The target is the delta subunit of a bacterial 2-oxoglutarate ferredoxin oxidoreductase. Its site combines helices, strands and cysteine-bearing loops.

Target sequence: MAKARGRIEVDIDRCKGCGICLNACPLDLLEMDPDTINVKGYQPMRIHSPEKCIGCTNCALMCPDVVITVERL

The binder is an antibody Fv, with its heavy chain (HC) and light chain (LC) each numbered sequentially.

Starting design: VH: QVQLVQSGAEVKKPGASVKVSCKAFGYTYTDHHMHWVRQAPGQGLEWVGWIYMGRGITNYAQKFQGRVTMTRDTSISTAYMELSRLRSDDTAVYYCARGYFGSSRLAIWGQGTMVTVSS VL: DIQMTQSPSSVSASVGDRVTIACRASESIYNFVNWYQQRPGKAPQLLIYASDYLESGVPSRFSGSGSGTDFTLTINSLQPEDFATYYCQQTRYPPYTFGGGTKLEIK

A model of the two together, with the target as the first chain:
């Protein structure tokens, strides 16, 4: 059976770079973006291997600032 | 490849504190969680907590809350776990472990540090 | 806290056998389970993550399955180097608790 697929989007300018969501990904797909500092001076989260996302939503559920949107594909 | 090297074995008396270090070698992101897991002799694995190396945020298992302190020094790629008010049932091997990025997919483990608490 | 109940606590098997180890969570954890192998005197090694993903470099005779509360680790065609203790770990919510372990002994 094929694995579920998903997509995440991050509201970059609202992310405070707390890192909590990184630990929530069961597939280790998330990182703090080494190339970006947002307008508030934080390093936001990004997904480094978006093709592997399964749409489980745990990263969004754990985000205290509610900046992650998850879509089932 | 990333390697985790921990400080050497410790022998402590009840009531003392111990601080174990875990230094990362090779390519390492400061934006990852370092987990600490312990194992008493002949027993199973027990999760102690994690520290987010980027900002120093911590999460401890409730049984250790108030006795454990996890810190880091990112300039030398080193995580620390300090356990205070030691008692004999704290005798264990203490491991640090991490994912390749920042998750609880613990692919990389230190060699373990034996902490013995005896009077 | 989520409890992980692992069974059996030990199993004896022969080289070439198929061995199955079970882990049950006290509440639904979807697919948030890792499996580890620990050889005597060594640190644990990750085998399986997210219930059924094989860690890089782990032989394909290891597989995982399950979702919700019931999970299994299977070793197809047991090899001499596979005798070790195996642990499941839930990774849905902290504390990230481990099962009690299953010691696999080769007959």
């Amino acid at each position: 059976m094929a694995k579920a697929r998903g997509r995440i989007e991050v509201d970059i300018d609202r992310c405070k770079g707390c890192g909590i969501c990184l630990n929530a990904c069961p597939l280790d797909l998330l990182e703090m973006d080494p190339d970006t500092i947002n307008v508030k001076g934080y390093q936001p989260m990004r997904i480094h291997s978006p093709e592997k996302c399964i749409g489980c939503t745990n990263c969004a559920l754990m985000c205290p600032d509610v900046v992650i949107t998850v879509e089932r594909l | 490849q990333v390697q985790l090297v921990q400080s050497g074995a410790e022998v402590k008396k009840p009531g003392a504190s111990v601080k174990v270090s875990c230094k990362a070698f090779g390519y390492t992101y400061t934006d990852h969680h370092m987990h600490w897991v312990r194992q008493a002799p002949g027993q199973g694995l027990e999760w102690v907590g994690w520290i987010y190396m980027g900002r120093g945020i911590t999460n401890y298992a409730q049984k250790f809350q108030g006795r454990v302190t996890m810190t880091r020094d990112t300039s030398i790629s080193t995580a620390y776990m300090e356990l205070s008010r030691l008692r004999s049932d704290d005798t264990a091997v203490y491991y640090c472990a991490r994912g390749y990025f920042g998750s609880s997919r613990l692919a990389i483990w230190g060699q373990g540090t034996m902490v013995t608490v005896s009077s | 806290d989520i409890q992980m109940t692992q069974s059996p606590s030990s199993v004896s098997a022969s080289v070439g056998d198929r061995v199955t180890i079970a882990c049950r969570a006290s509440e639904s954890i979807y697919n948030f389970v890792n499996w580890y192998q620990q050889r005597p005197g060594k640190a644990p090694q990750l085998l399986i993550y997210a219930s059924d993903y094989l860690e890089s470099g782990v032989p394909s005779r290891f597989s995982g399955s399950g979702s919700g509360t019931d999970f299994t680790l299977t070793i197809n065609s047991l090899q001499p180097e596979d005798f070790a203790t195996y642990y499941c770990q839930q990774t849905r919510y902290p504390p990230y608790t481990f099962g009690g372990g299953t010691k696999l002994e080769i007959k």

All structures and binding changes here are computed, with nothing measured in the lab. Each trial mutates the template, meaning the best design so far. Residues marked HC or LC are the binder's; the rest are the target's.

Problem: Should I expect HC aspartate 31 to leucine (CDR-H1) plus HC glycine 102 to leucine (CDR-H3) to change binding?

Solution: Yes, it is predicted to be far worse. In the template, HC Asp31 rests against Met32, and the HC Gly102 backbone hydrogen-bonds to Asn23 and Asp28. The variant cannot be placed reliably, so neither mutation can be singled out.

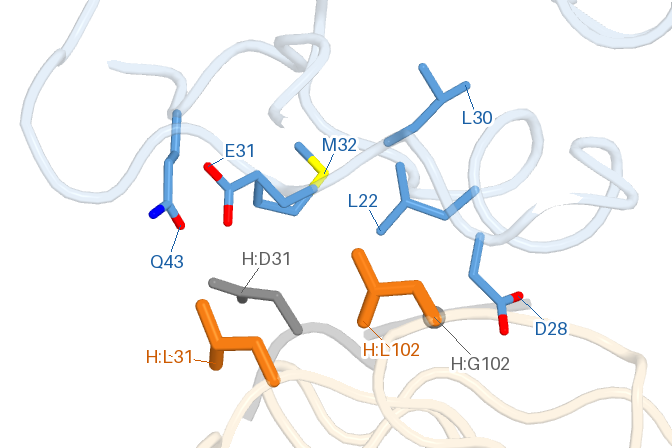
HC glycine 102 and aspartate 31 to leucine near Asp28 and Met32, with old side chains gray, new ones orange and target residues blue. Each close-up shows one of several predicted models, with close polar atoms joined by dashes; the discussion ignores those that don't recur across predictions.

Problem: Is the effect of LC phenylalanine 32 to glutamine (CDR-L1) positive, negative or null?

Solution: Negative, by prediction. The ring lies against Pro26, Cys56 and Asn58, whereas glutamine keeps only Pro26, probably leaving this patch less well covered.

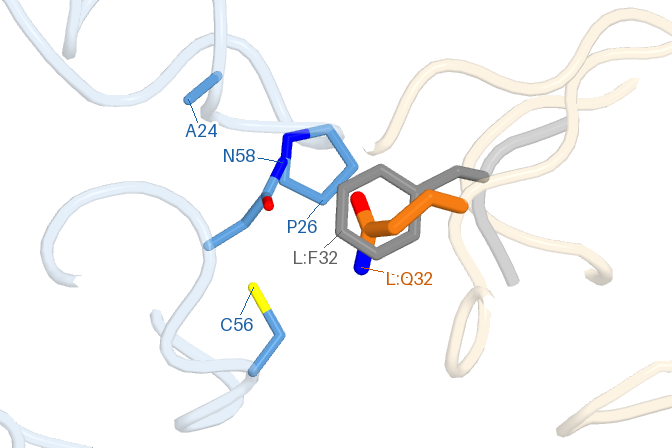
LC phenylalanine 32 to glutamine, beside Pro26, Cys56 and Asn58.

Problem: Does HC tyrosine 52 to phenylalanine (CDR-H2) with LC phenylalanine 32 to glycine do anything to binding?

Solution: Not really; the prediction is neutral. Glycine gives up the ring's contacts, but HC Phe52 adds Met32 and LC Arg92 engages Asn58. Gains may offset losses.

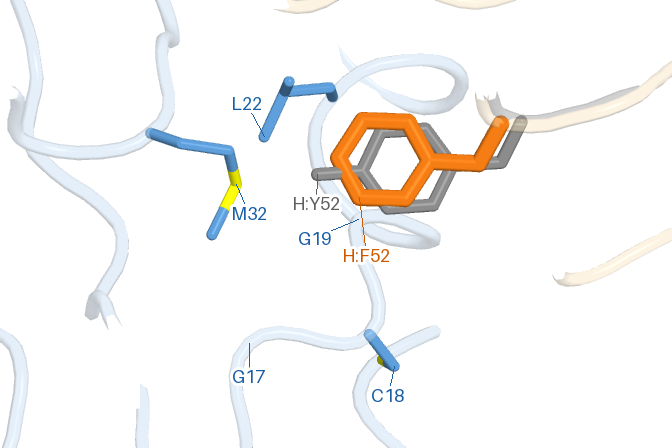
HC tyrosine 52 to phenylalanine, beside Cys18, Gly19 and Met32.

Problem: Is HC arginine 55 to lysine (CDR-H2) with HC serine 104 to aspartate (CDR-H3) an improvement?

Solution: No, a large predicted regression. The original residues hydrogen-bond to the Lys16 backbone and to Asn23, respectively. No dependable bound structure emerges to explain the drop.

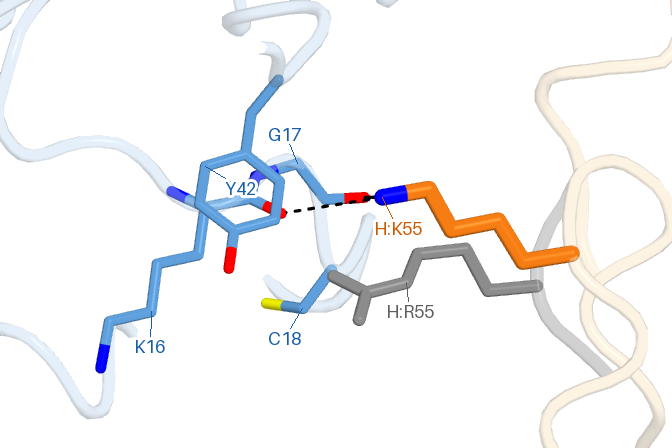
HC arginine 55 to lysine, near Lys16 and Tyr42.

Problem: Before I order HC tyrosine 52 to phenylalanine with HC tyrosine 100 to arginine (CDR-H3), does the pair hurt binding?

Solution: No, it is predicted to help, and both mutations enter the template. HC Phe52 keeps Cys18 and Gly19 and adds the nonpolar Met32. HC Arg100 retains a backbone hydrogen bond to Asp28, and its positive charge may suit that acidic neighbour. Either could be responsible.

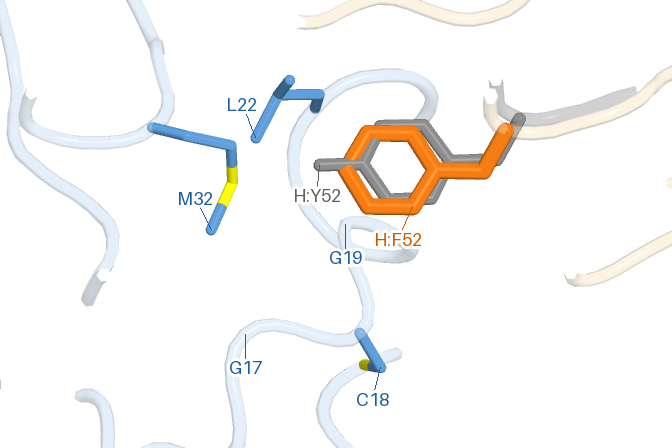
HC tyrosine 52 to phenylalanine, with Cys18, Gly19 and Met32.

Problem: If built, would LC tyrosine 49 to valine (framework) with LC alanine 50 to valine (CDR-L2) beat the template?

Solution: Probably not; it is expected to fall far short. LC Val50 adds Leu27 to its Pro26 contact, but LC Val49 only grazes Leu27, where the tyrosine sat snugly. LC Tyr53 also loses Lys3. Valine may be too short to replace the ring.

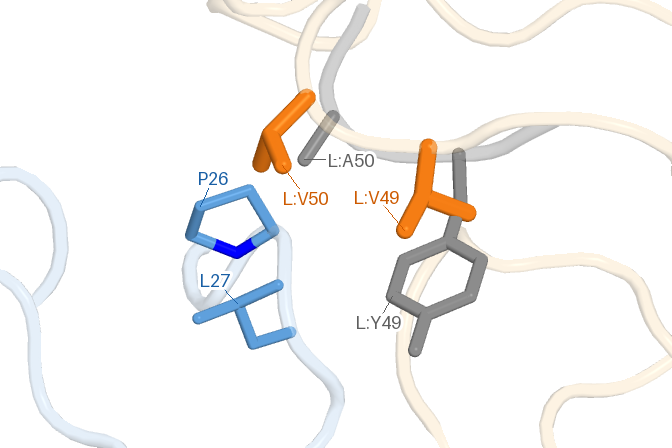
LC tyrosine 49 and alanine 50 to valine, beside Pro26 and Leu27.

Problem: Should I expect HC phenylalanine 52 to tyrosine plus HC phenylalanine 101 to leucine (CDR-H3) to leave binding intact, or change it?

Solution: Change it, for the worse, in the prediction. HC Leu101 keeps Asp28 and His48 and adds Leu29, while HC Tyr52 loses Met32. That loss may matter, but the mutations are not tested separately.

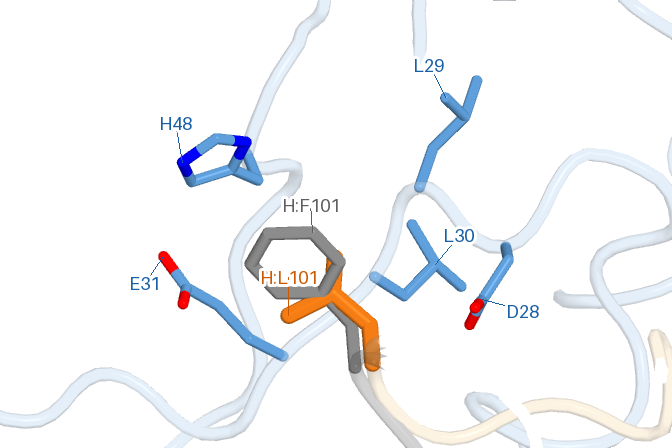
HC phenylalanine 101 to leucine, near Asp28, Leu29 and His48.

Problem: Is the effect of HC isoleucine 57 to threonine (CDR-H2) positive, negative or null?

Solution: Positive for predicted affinity, so it joins the template. Isoleucine leans on Cys18, which the smaller, polar threonine hardly reaches. The contacts do not explain the gain.

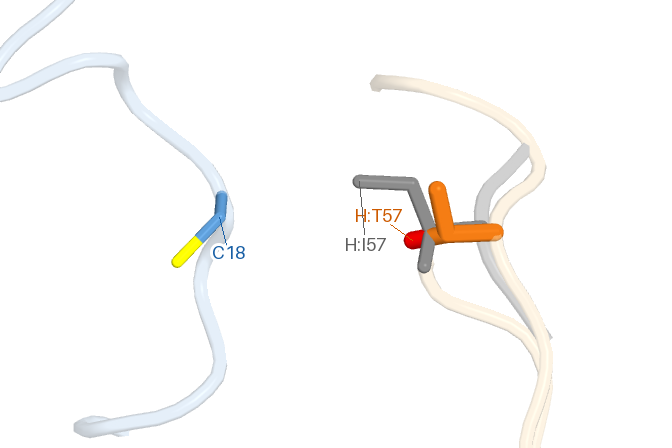
HC isoleucine 57 to threonine, beside Cys18.

Problem: Does LC arginine 92 to serine (CDR-L3) do anything at all?

Solution: Not really; computed binding is about the same, and arginine stays. Both residues hydrogen-bond to Asn58 through their backbone, which probably makes the side chain less important.

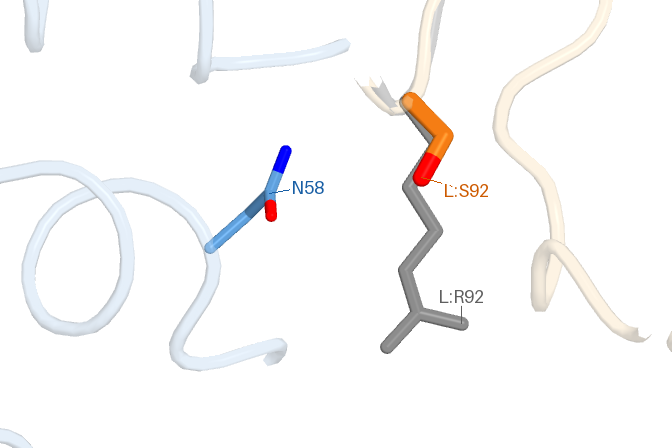
LC arginine 92 to serine, beside Asn58.

Problem: Does HC serine 104 to threonine represent an improvement?

Solution: No; modelled binding is neither better nor worse. Threonine keeps the hydroxyl that bonds to the Asn23 backbone, and trades its own backbone hydrogen bond for packing against that residue.

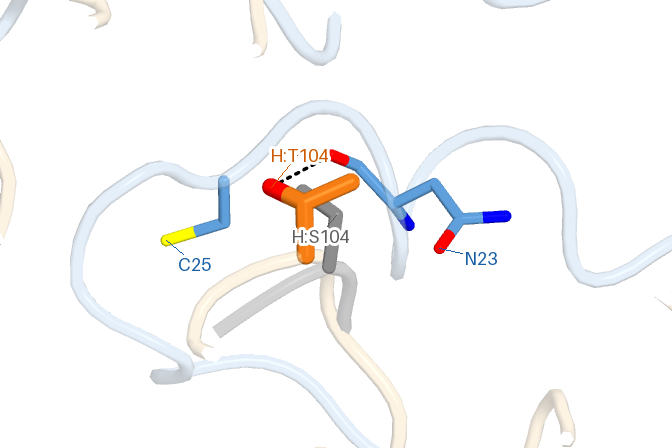
HC serine 104 to threonine, near Asn23 and Cys25.

Problem: Before LC tyrosine 53 to aspartate (CDR-L2) goes on the order sheet, does it hurt binding?

Solution: Yes, predicted binding suffers badly. Tyrosine lies against Lys3 and Leu27, while aspartate merely brushes Leu27 and forms no salt bridge with Lys3. The broad ring seems more useful here than a negative charge.

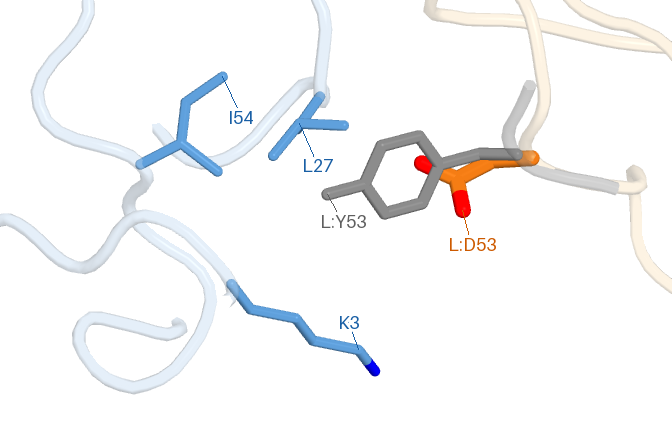
LC tyrosine 53 to aspartate, near Lys3 and Leu27.

Problem: Would HC phenylalanine 101 to isoleucine with LC asparagine 31 to isoleucine (CDR-L1) beat the template?

Solution: Most likely, yes; predicted binding improves, and both are carried forward. HC Ile101 keeps Asp28 and His48 and also reaches Glu31. LC Asn31 skims Pro26 and Ile54, and its replacement skims only Ile54. The added HC packing is a plausible cause, though neither mutation is isolated.

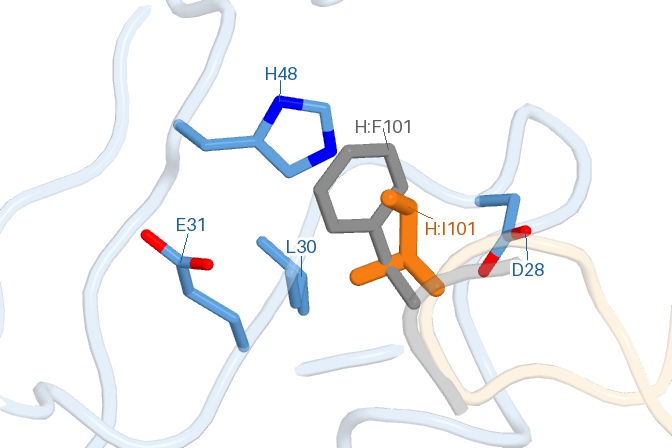
HC phenylalanine 101 to isoleucine, near Asp28, Glu31 and His48.

Problem: Should I expect HC histidine 33 to leucine (CDR-H1) plus HC phenylalanine 52 to tyrosine to change binding?

Solution: Yes, the prediction worsens. Leucine swaps Gly19 for Leu22 and cannot make histidine's hydrogen bond to Asn23. Backbone bonds from HC Arg100 to Asp28 and LC Arg92 to Asn58 also go. HC Tyr52 keeps Met32 this time, so lost hydrogen bonds may be the better explanation.

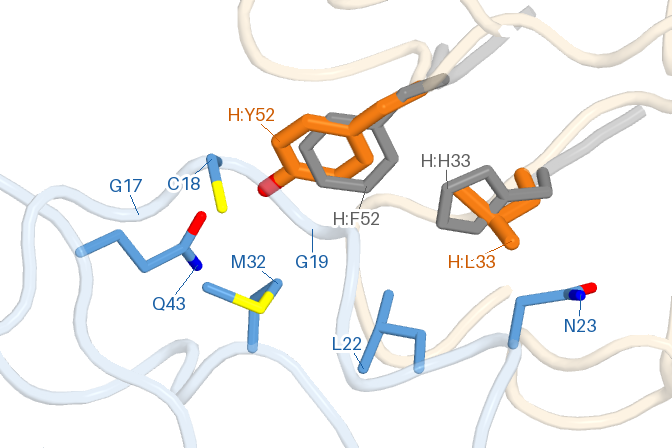
HC histidine 33 to leucine and phenylalanine 52 to tyrosine, near Leu22, Asn23 and Met32.

Problem: Is the effect of HC phenylalanine 52 to threonine positive, negative or null?

Solution: Strongly negative, as computed. The ring spans Cys18, Gly19 and Met32, while threonine scarcely meets Cys18. This surface appears to need a large side chain.

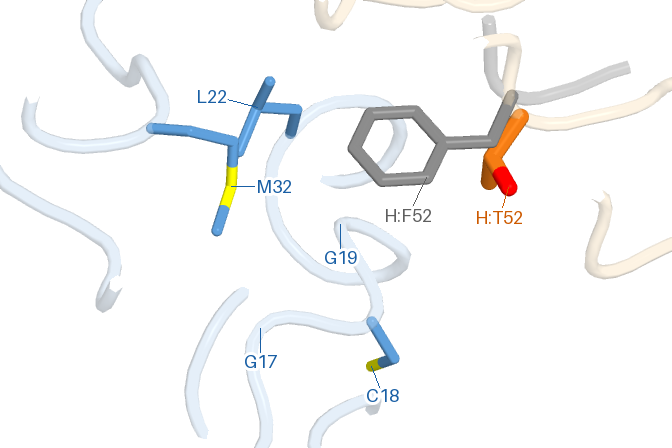
HC phenylalanine 52 to threonine, beside Cys18, Gly19 and Met32.

Problem: Does HC serine 104 to threonine do anything on the current template?

Solution: Not really; it is again predicted to be neutral, and serine stays. The hydroxyl's bond to the Asn23 backbone survives. Threonine gains packing against Asn23 as LC Tyr96 loses it.

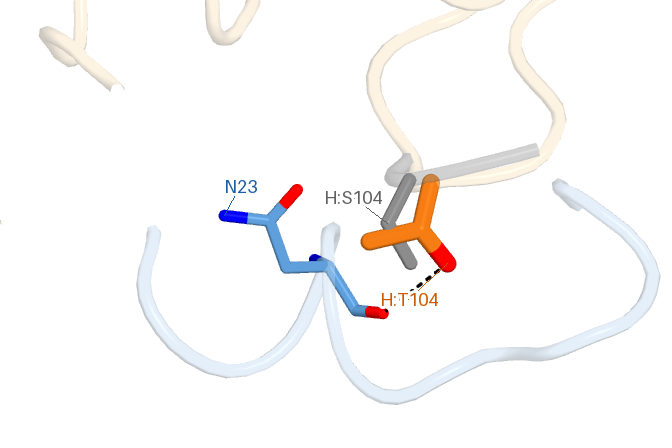
HC serine 104 to threonine, beside Asn23.

Problem: Is HC histidine 33 to phenylalanine with HC isoleucine 101 to threonine an improvement?

Solution: No, a predicted regression. HC Phe33 touches Asn23 but cannot hydrogen-bond to it. HC Thr101 gains hydrogen bonds to Asp28 and His48 yet stops packing against Asp28 and Glu31. The new polar contacts apparently do not cover the losses.

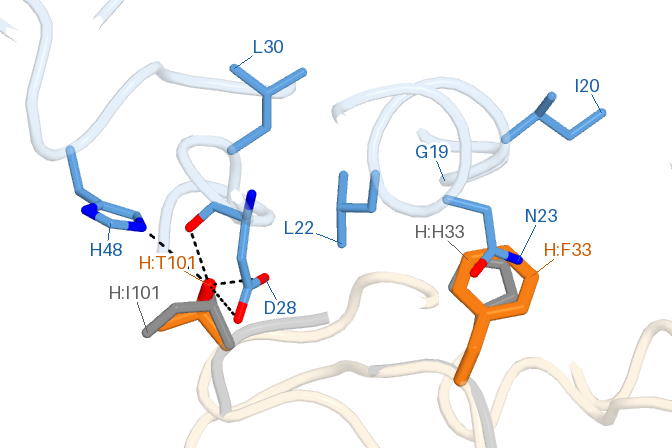
HC histidine 33 to phenylalanine and isoleucine 101 to threonine, near Asn23, Asp28 and His48.

Problem: Before I order HC histidine 33 to phenylalanine with HC threonine 57 to isoleucine, does the pair hurt binding?

Solution: Yes, modelled binding suffers. HC Phe33 adds Ile20 but again lacks the Asn23 hydrogen bond. HC Ile57 only grazes Cys18 and Ile20 and reverses an earlier gain, so both may contribute.

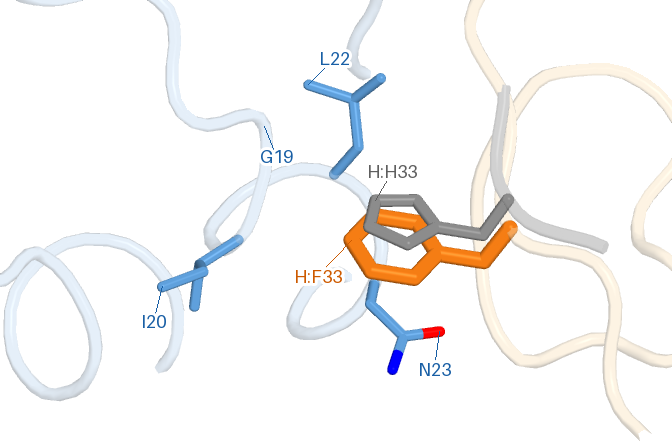
HC histidine 33 to phenylalanine, near Gly19, Ile20 and Asn23.

The best design, predicted to bind far better than the start, carries HC tyrosine 52 to phenylalanine, HC isoleucine 57 to threonine, HC tyrosine 100 to arginine, HC phenylalanine 101 to isoleucine and LC asparagine 31 to isoleucine.

Final design: VH: QVQLVQSGAEVKKPGASVKVSCKAFGYTYTDHHMHWVRQAPGQGLEWVGWIFMGRGTTNYAQKFQGRVTMTRDTSISTAYMELSRLRSDDTAVYYCARGRIGSSRLAIWGQGTMVTVSS VL: DIQMTQSPSSVSASVGDRVTIACRASESIYIFVNWYQQRPGKAPQLLIYASDYLESGVPSRFSGSGSGTDFTLTINSLQPEDFATYYCQQTRYPPYTFGGGTKLEIK

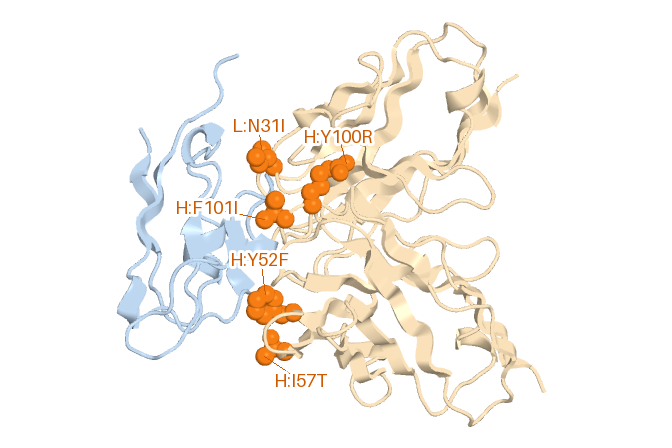
The final complex, with the target pale blue, the binder pale orange and side chains that differ from the start as orange spheres.

The predictions favor a hydrogen-bonded centre flanked by aromatic rings. HC residues 100 to 105 hold Asp28, Asn23 and Leu27, largely through backbone bonds, while HC His33 and His35 also bond to Asn23. Around them, the preferred residues are phenylalanine at HC 52 for Cys18, Gly19 and Met32, tyrosine at LC 53 and probably LC 49 for Leu27, and phenylalanine over glutamine at LC 32. Threonine is favored at HC 57, while HC Arg100, HC Ile101 and LC Ile31 have support only from paired mutations. HC 104 accepts serine or threonine, and LC 92 arginine or serine.

The predictions argue against shrinking the rings at HC 52 and LC 53. On the less certain evidence of pairs, they also discourage valines at LC 49 and 50, nonpolar replacements for HC His33, leucines at HC 31 and 102, and HC Lys55 combined with HC Asp104.